Engineer: The target is a flavodoxin domain-containing protein from Actinomycetes, possibly a single domain of it: MPQQVLESGLPPLWWVGCHGGAGVTTLATMTNLGAEMGAAWPQVPPDWRIQPVVLVARGSASGLRAATGAAEQWRARAVANVRVLGLVVVAASPKRPPKVVTERLQLLGGWLPTILRVGWVDALLAADNPLDVGVPPDVEAVRHRFQKILNDEVGAP

The starting design is a 67-residue minibinder: SEEELEELKRQYIDKKRKKAEEFKRWIEEEGSKMSEGQLRAAKLTAKGYFKYLERVYQQAEAAIAAQ

Predicted starting complex, target first:
């Protein structure tokens, strides 16, 4: 119900780019779920609640290398006061991903609780955002999944 | 009721504004104790938070205007 959002005053999550140009502004805007970060972990007062984070990376070899580095930092507890909910991989090409990309995704799946993909067409539509036709299907799926994860963690009153 | 919903929306926006001011004060008061990297990250975080709040405010205004 609508009252649960009133209690914290904080964004429900942060979209953290694993590298520049990952797509965090577009995701924050189109999902209408949470605040954007550049390529940095959120730094907030230490007495605030743990900040939920979704990592964002392009589905290229370099993008997933950056995602691996971010995931490793968090798993090694090198980043305080955040909880990574998952990763969104934004397609970098209309072509099928190279094997190295697929292999990195498999490894990341063992470290992160959720990995979702935004396909090439939806990535183009989301990046262009002059369209007034609504949220692309893959982006809506991303919004729905993380909203459900957040709802399940907070619990219904 | 619609009247109760509008009041909840105002309280929601107020709470976010107060939290944003708390964040700004924290940076002002504790910033000198942070490393350059920590302060940069805190300022970037505040920028992202204020951008998020602006979107929230615009959506609330648009919903009211559509009534």
């Amino acid at each position: 119900m609508p009252q649960q959002v009133l209690e914290s005053g904080l964004p429900p999550l942060w979209w953290v780019g694993c590298h520049g140009g990952a797509g965090v502004t577009t995701l924050a805007t189109m999902t209408n779920l949470g605040a954007e970060m550049g390529a940095a972990w959120p730094q907030v007062p230490p007495d605030w609640r743990i900040q939920p984070v979704v990592l964002v990376a392009r589905g290229s070899a370099s993008g997933l290398r950056a995602a691996t580095g971010a995931a490793e930092q968090w798993r090694a507890r090198a980043v305080a006061n955040v909880r990574v909910l998952g990763l969104v991989v934004v397609a970098a090409s209309p072509k099928r991903p190279p094997k190295v990309v697929t292999e990195r995704l498999q490894l990341l799946g063992g470290w992160l609780p959720t990995i979702l993909r935004v396909g090439w067409v939806d990535a183009l539509l989301a990046a262009d955002n002059p369209l007034d036709v609504g949220v692309p299907p893959d982006v809506e799926a991303v919004r729905h999944r993380f909203q459900k994860i957040l709802n399940d963690e907070v619990g219904a009153p | 009721s619609e009247e109760e919903l509008e009041e909840l929306k105002r309280q929601y926006i107020d709470k976010k504004r107060k939290k944003a001011e708390e964040f700004k004060r924290w940076i002002e008061e504790e910033g000198s104790k942070m490393s350059e990297g920590q302060l940069r990250a805190a300022k970037l975080t505040a920028k992202g938070y204020f951008k998020y709040l602006e979107r929230v405010y615009q959506q609330a205004e648009a919903a009211i205007a559509a009534q």

Where do they meet?

Analyst: The binder's two helices lie across a site made mostly of loops. The first runs past target Leu6 to Leu10 and Gln43 to Trp48. The second covers target Pro11, Pro12, Trp14 and much of Asn32 to Met37, and also reaches Gln43. Every structure here is computed, and every effect on binding is a prediction model's judgment of the interface, not a measurement.

Engineer: The first step is p.Lys19Asn, in the binder's first helix. What happens?

Analyst: Lys19 rests against target Gly9, Leu10 and Trp48. With asparagine, predicted binding is weaker. The new side chain only grazes those residues, probably because it lacks lysine's long hydrocarbon stem. The starting design remains the running best.

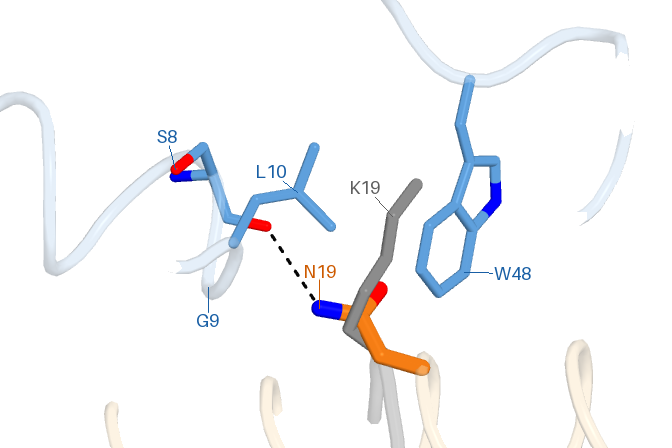
The p.Lys19Asn mutation, with the old side chain gray, the new one orange, and target Ser8, Gly9, Leu10 and Trp48 blue. Here and below, any dashes link polar atoms that lie close in one sampled model; the text goes by what most predictions agree on, which may be fewer bonds.

Engineer: And p.Trp26Phe, further along that helix?

Analyst: Trp26 lies on the target loop from Gln43 to Pro46. The variant is a better predicted binder and becomes the running best. Phenylalanine touches the same four residues, so the contacts give no clear explanation, though something less bulky than tryptophan may fit more easily.

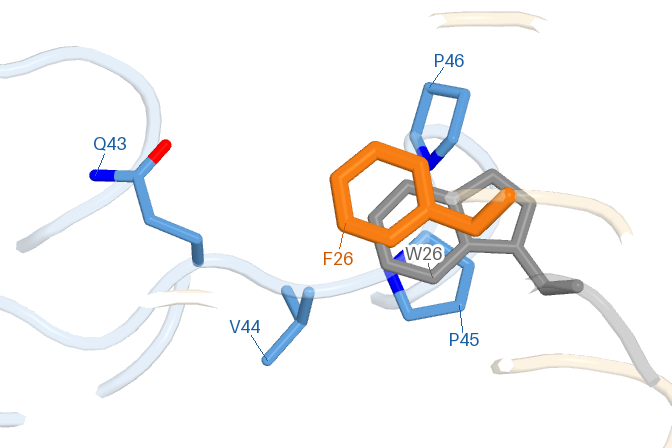
The p.Trp26Phe mutation beside target Gln43, Val44, Pro45 and Pro46.

Engineer: With Phe26 carried forward, what does p.Leu8Glu do?

Analyst: Leu8, early in the first helix, sits against target Leu6. Predicted affinity decreases sharply. Glutamate finds no lasting contact, and its charge is probably unwelcome near that nonpolar side chain.

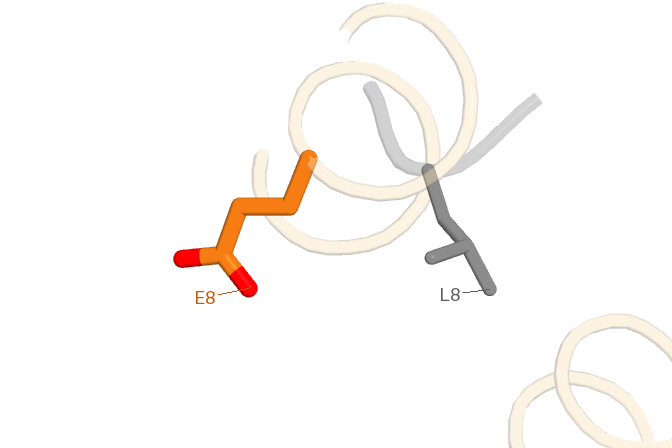
The p.Leu8Glu mutation, with the old binder laid onto the new pose and no target residue near enough to draw.

Engineer: What about p.Gln11Leu, one turn along?

Analyst: Gln11 only brushes target Gln3 and Leu6. Predicted binding is about the same, so glutamine stays. Leucine makes no steady contact, which suggests a peripheral position, although binder Tyr52 and Leu53 now reach target Val5 and Leu6, respectively.

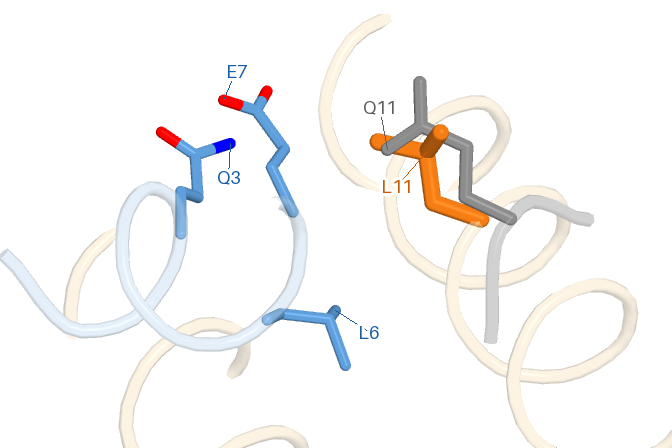
The p.Gln11Leu mutation near target Gln3, Leu6 and Glu7.

Engineer: How does p.Val56Thr fare, in the second helix?

Analyst: Val56 skims target Val5 and Leu6. Predicted affinity hardly moves, and the mutation is set aside. Threonine, similar in shape but more polar, has no consistent partner on the target, and there seems little here to lose.

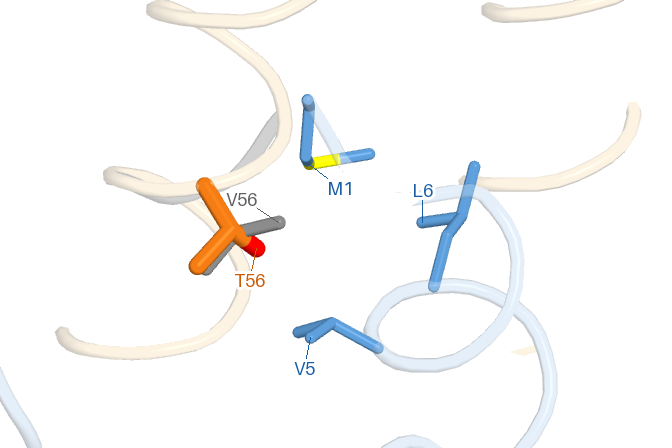
The p.Val56Thr mutation near target Met1, Val5 and Leu6.

Engineer: What comes of p.Phe26Gln?

Analyst: Phe26 covers target Gln43 to Pro46. By the model, the variant is about as likely to bind, so Phe26 stays. Glutamine still touches target Pro45 and hydrogen-bonds to the backbone of Gln43 and Val44. Those bonds may make up for the lost ring packing.

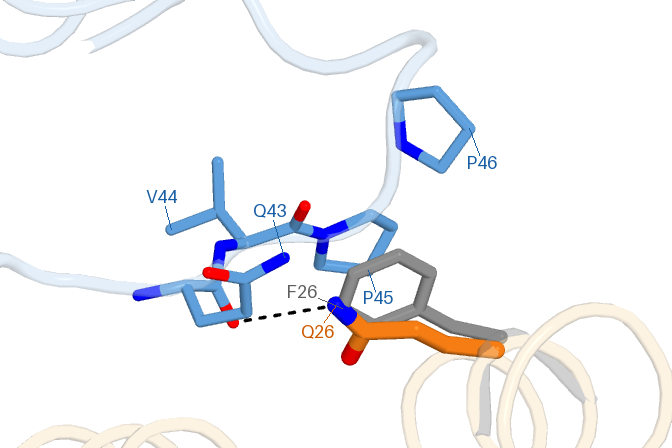
The p.Phe26Gln mutation beside target Gln43 to Pro46.

Engineer: And p.Thr45Gln, in the second helix?

Analyst: Thr45 nestles among target Trp14, Met37, Pro42 and Gln43, hydrogen-bonding to the Gln43 backbone. This mutation is predicted to weaken binding and is dropped. Glutamine keeps all those contacts, but binder Lys19 shifts from target Trp48 to Gly9, and binder Glu22 loses its hydrogen bond to that tryptophan. The longer side chain may be nudging the binder out of position.

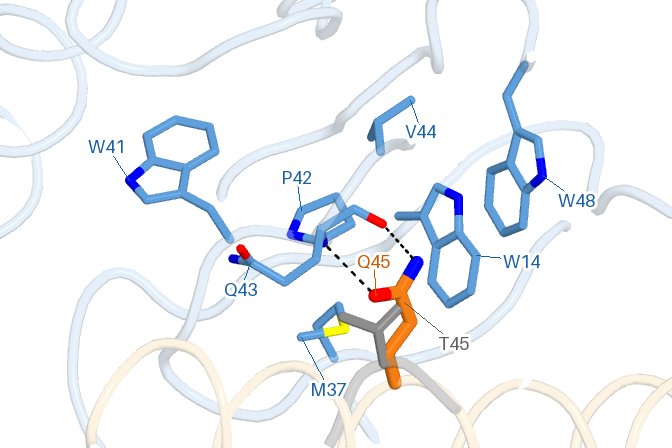
The p.Thr45Gln mutation among target Trp14, Met37, Pro42, Gln43 and Trp48.

Engineer: What does p.Gln38Met change?

Analyst: Gln38, near the start of the second helix, has only glancing contact with target Gln43. Predicted binding is essentially unchanged, as is the running best. Methionine touches that residue just as lightly, so its nonpolar character apparently finds little use.

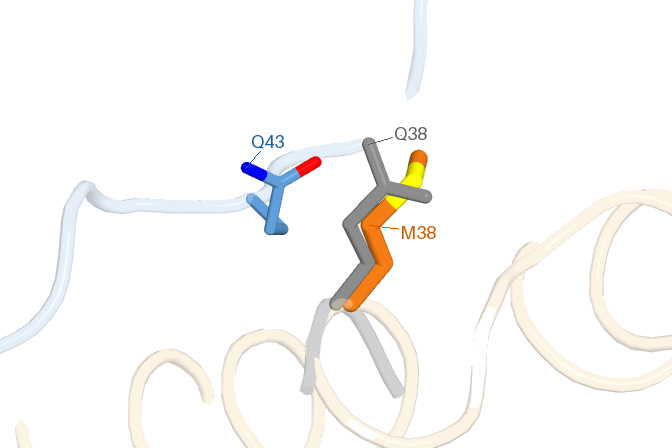
The p.Gln38Met mutation near target Gln43.

Engineer: How about p.Leu8Pro?

Analyst: This replaces the leucine that meets target Leu6. The result is a far poorer predicted binder, so Leu8 stays. Proline holds no steady contact, and because it cannot donate a backbone hydrogen bond, it probably disturbs the helix too.

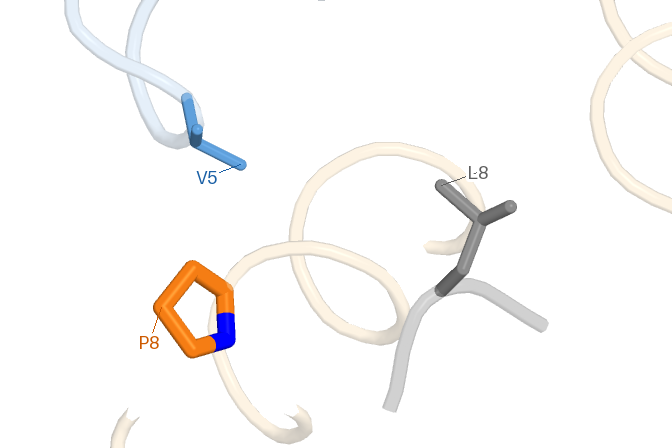
The p.Leu8Pro mutation near target Val5, with the old binder laid onto the new pose.

Engineer: And p.Leu8Lys at the same position?

Analyst: Again the original partner is target Leu6. The model makes this variant less likely to bind, and it is not kept. Lysine has no stable contact either. Both charges seem ill suited to this spot, though the positive one costs less.

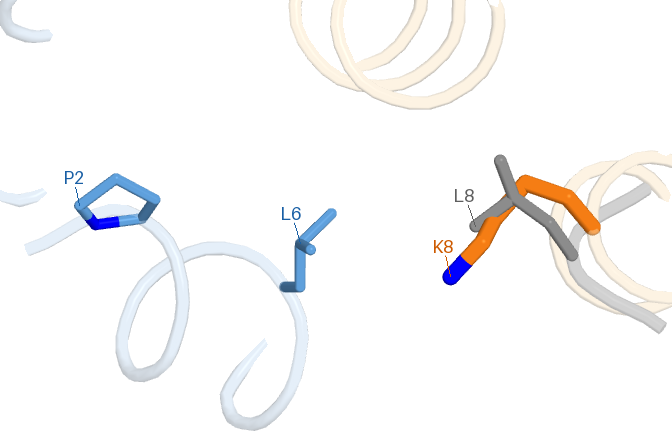
The p.Leu8Lys mutation near target Pro2 and Leu6.

Engineer: What does the step to p.Phe23Tyr bring?

Analyst: Phe23, in the first helix, presses against target Pro45 and Trp48. Predicted affinity decreases, so phenylalanine remains. Tyrosine keeps both contacts and adds a hydrogen bond to the target's Gln43 backbone. Taking its hydroxyl out of water and fitting it here may cost more than that bond repays.

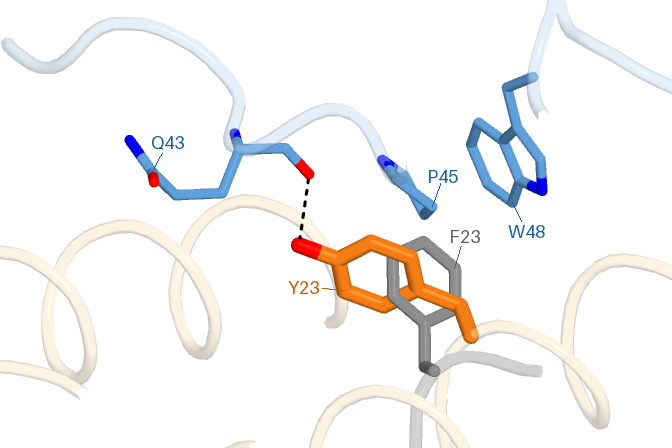
The p.Phe23Tyr mutation beside target Gln43, Pro45 and Trp48.

Engineer: What about p.Ile64Leu, near the binder's C terminus?

Analyst: Ile64 has no regular contact with the target. The variant is a comparable predicted binder and is not carried forward. Leucine reaches target Pro2, but touching a possibly mobile chain end may be worth little.

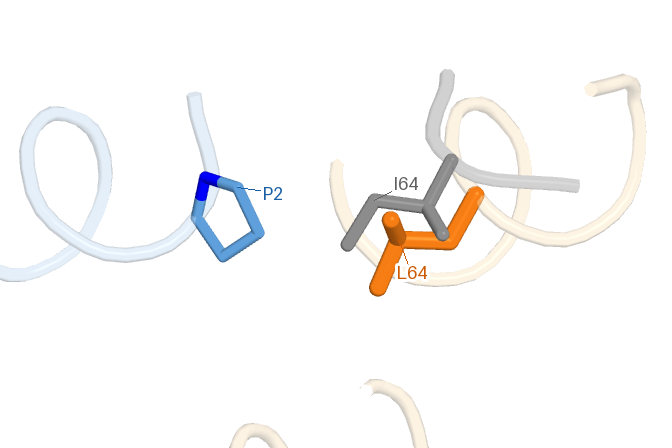
The p.Ile64Leu mutation near target Pro2.

Engineer: And p.Arg55Lys, in the second helix?

Analyst: Arg55 hydrogen-bonds to target Asn32 and the backbone of Gly34. Predicted affinity stays about level, and arginine is retained. Lysine bonds to the target's Ala28 backbone instead, so one polar attachment seems to substitute for the others.

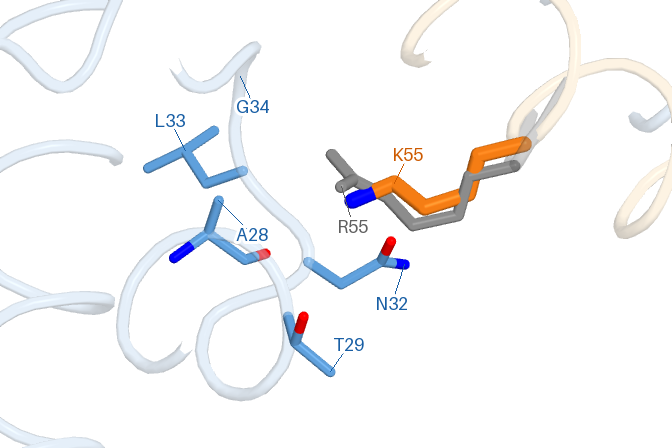
The p.Arg55Lys mutation beside target Ala28, Asn32 and Gly34.

Engineer: How does p.Leu8Val compare?

Analyst: Leu8 still leans on target Leu6 in the running best. With valine, predicted binding is much the same, so leucine stays. Valine also lacks a steady contact, so losing that contact cannot alone explain the other results here. What seems to matter is avoiding charge or proline.

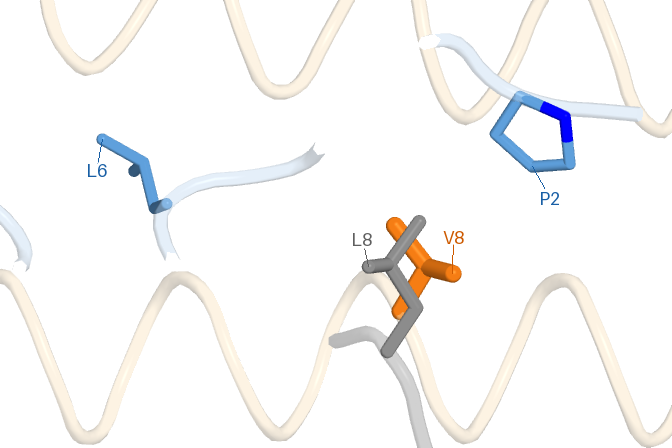
The p.Leu8Val mutation near target Pro2 and Leu6.

Engineer: What happens with p.Tyr52Ser?

Analyst: Tyr52, midway along the second helix, spans target Leu10, Pro11, Pro12, Gly34 and Ala35. The variant is far less likely to bind, by the model, and is discarded. It cannot be placed reliably on the target, so its contacts are unknown. Serine is presumably too small to bridge the two loops as the ring does.

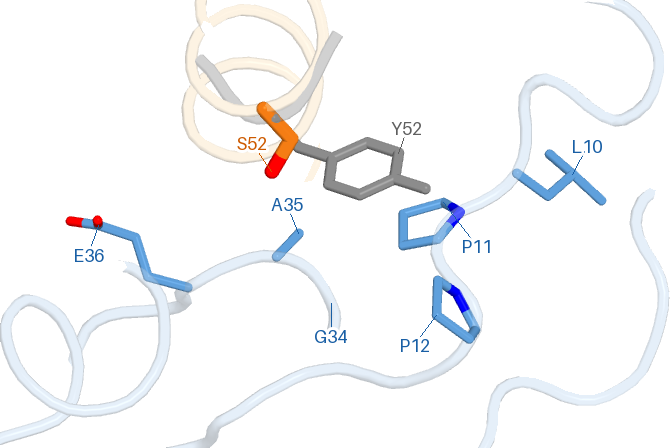
The p.Tyr52Ser variant laid onto the earlier design's pose, beside target Leu10 to Pro12 and Gly34 to Glu36.

Engineer: And p.Tyr49Ala, one turn earlier?

Analyst: Tyr49 contacts target Gly9, Pro11 and Trp48 and hydrogen-bonds to the Gly9 backbone. Predicted binding is weaker, so tyrosine stays. Alanine merely grazes target Trp14, and binder Lys15 loses its bond to the target's Leu6 backbone. The missing ring and hydroxyl may both contribute, since this step removes them together.

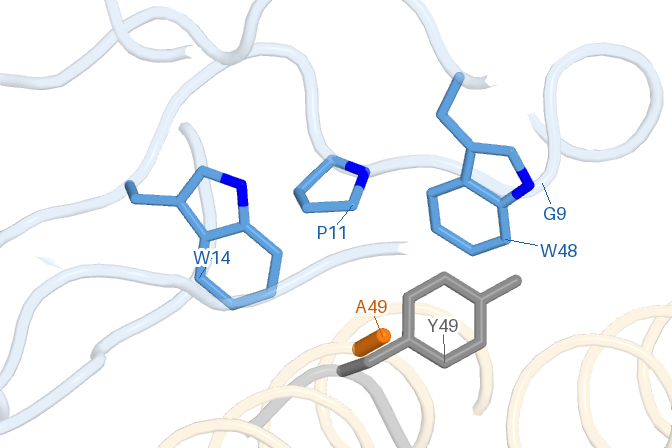
The p.Tyr49Ala mutation among target Gly9, Pro11, Trp14 and Trp48.

Engineer: What does p.Gly48Gln do next door?

Analyst: Binder Gly48 lightly touches target Trp14, Ala35 and Glu36. Predicted affinity increases, making this the running best. Glutamine lies against target Glu36 and Met37 and hydrogen-bonds to the Glu36 backbone, while binder Leu44 also meets Met37. Filling this space probably outweighs the loss of binder Lys51's packing against target Glu36 and binder Arg55's bond to target Asn32. Glutamine also favors a helix more than glycine does.

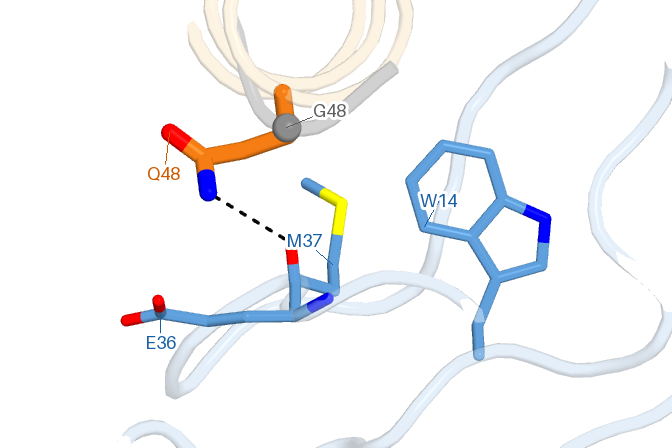
The p.Gly48Gln mutation beside target Trp14, Glu36 and Met37.

Engineer: With Gln48 in place, what about p.Phe26Tyr?

Analyst: Phe26 still lies along target Gln43 to Pro46. Predicted binding is about equal, and phenylalanine is kept. Tyrosine covers target Val44 to Pro46 while binder Ala41 picks up Gln43, so there appears to be room for a hydroxyl here.

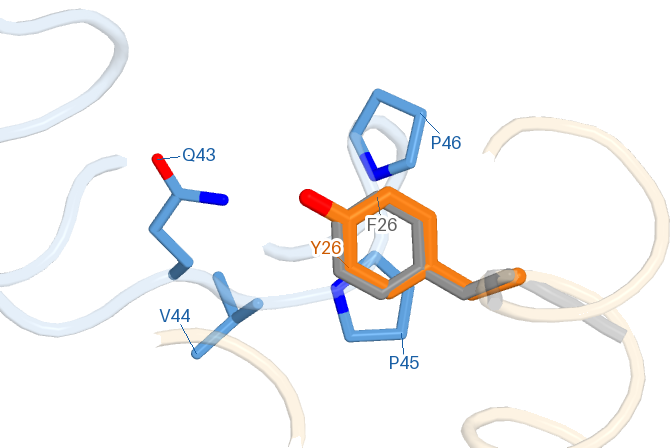
The p.Phe26Tyr mutation beside target Gln43 to Pro46.

Engineer: Which design ranks highest overall?

Analyst: The one carrying p.Trp26Phe and p.Gly48Gln. It is a far better predicted binder than the start, with a confidently modelled interface: SEEELEELKRQYIDKKRKKAEEFKRFIEEEGSKMSEGQLRAAKLTAKQYFKYLERVYQQAEAAIAAQ

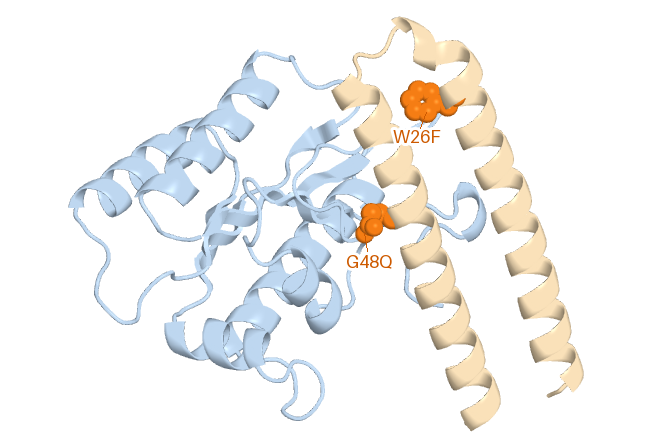
The whole final complex, with the target pale blue, the binder pale orange, and the side chains from p.Trp26Phe and p.Gly48Gln as orange spheres.

Engineer: So what does this target want from a binder?

Analyst: The predictions favor aromatic rings against its proline-bearing loops: binder Tyr52 over target Pro11 and Pro12, binder Tyr49 by target Gly9 and Pro11, and binder Phe23 on target Pro45 and Trp48. They also favor a compact Thr45 beside target Trp14, a Gln48 that reaches target Glu36 and Met37, and a long Lys19 against target Trp48. At binder position 26, phenylalanine outranks tryptophan, and glutamine or tyrosine does about as well as phenylalanine. Position 8 suits leucine or valine, while the mutations at 11, 38, 55, 56 and 64 make little difference.

By the same predictions, a binder should avoid charge or proline at 8, small replacements for the tyrosines at 49 and 52, asparagine at 19, glutamine at 45 and an added hydroxyl at 23.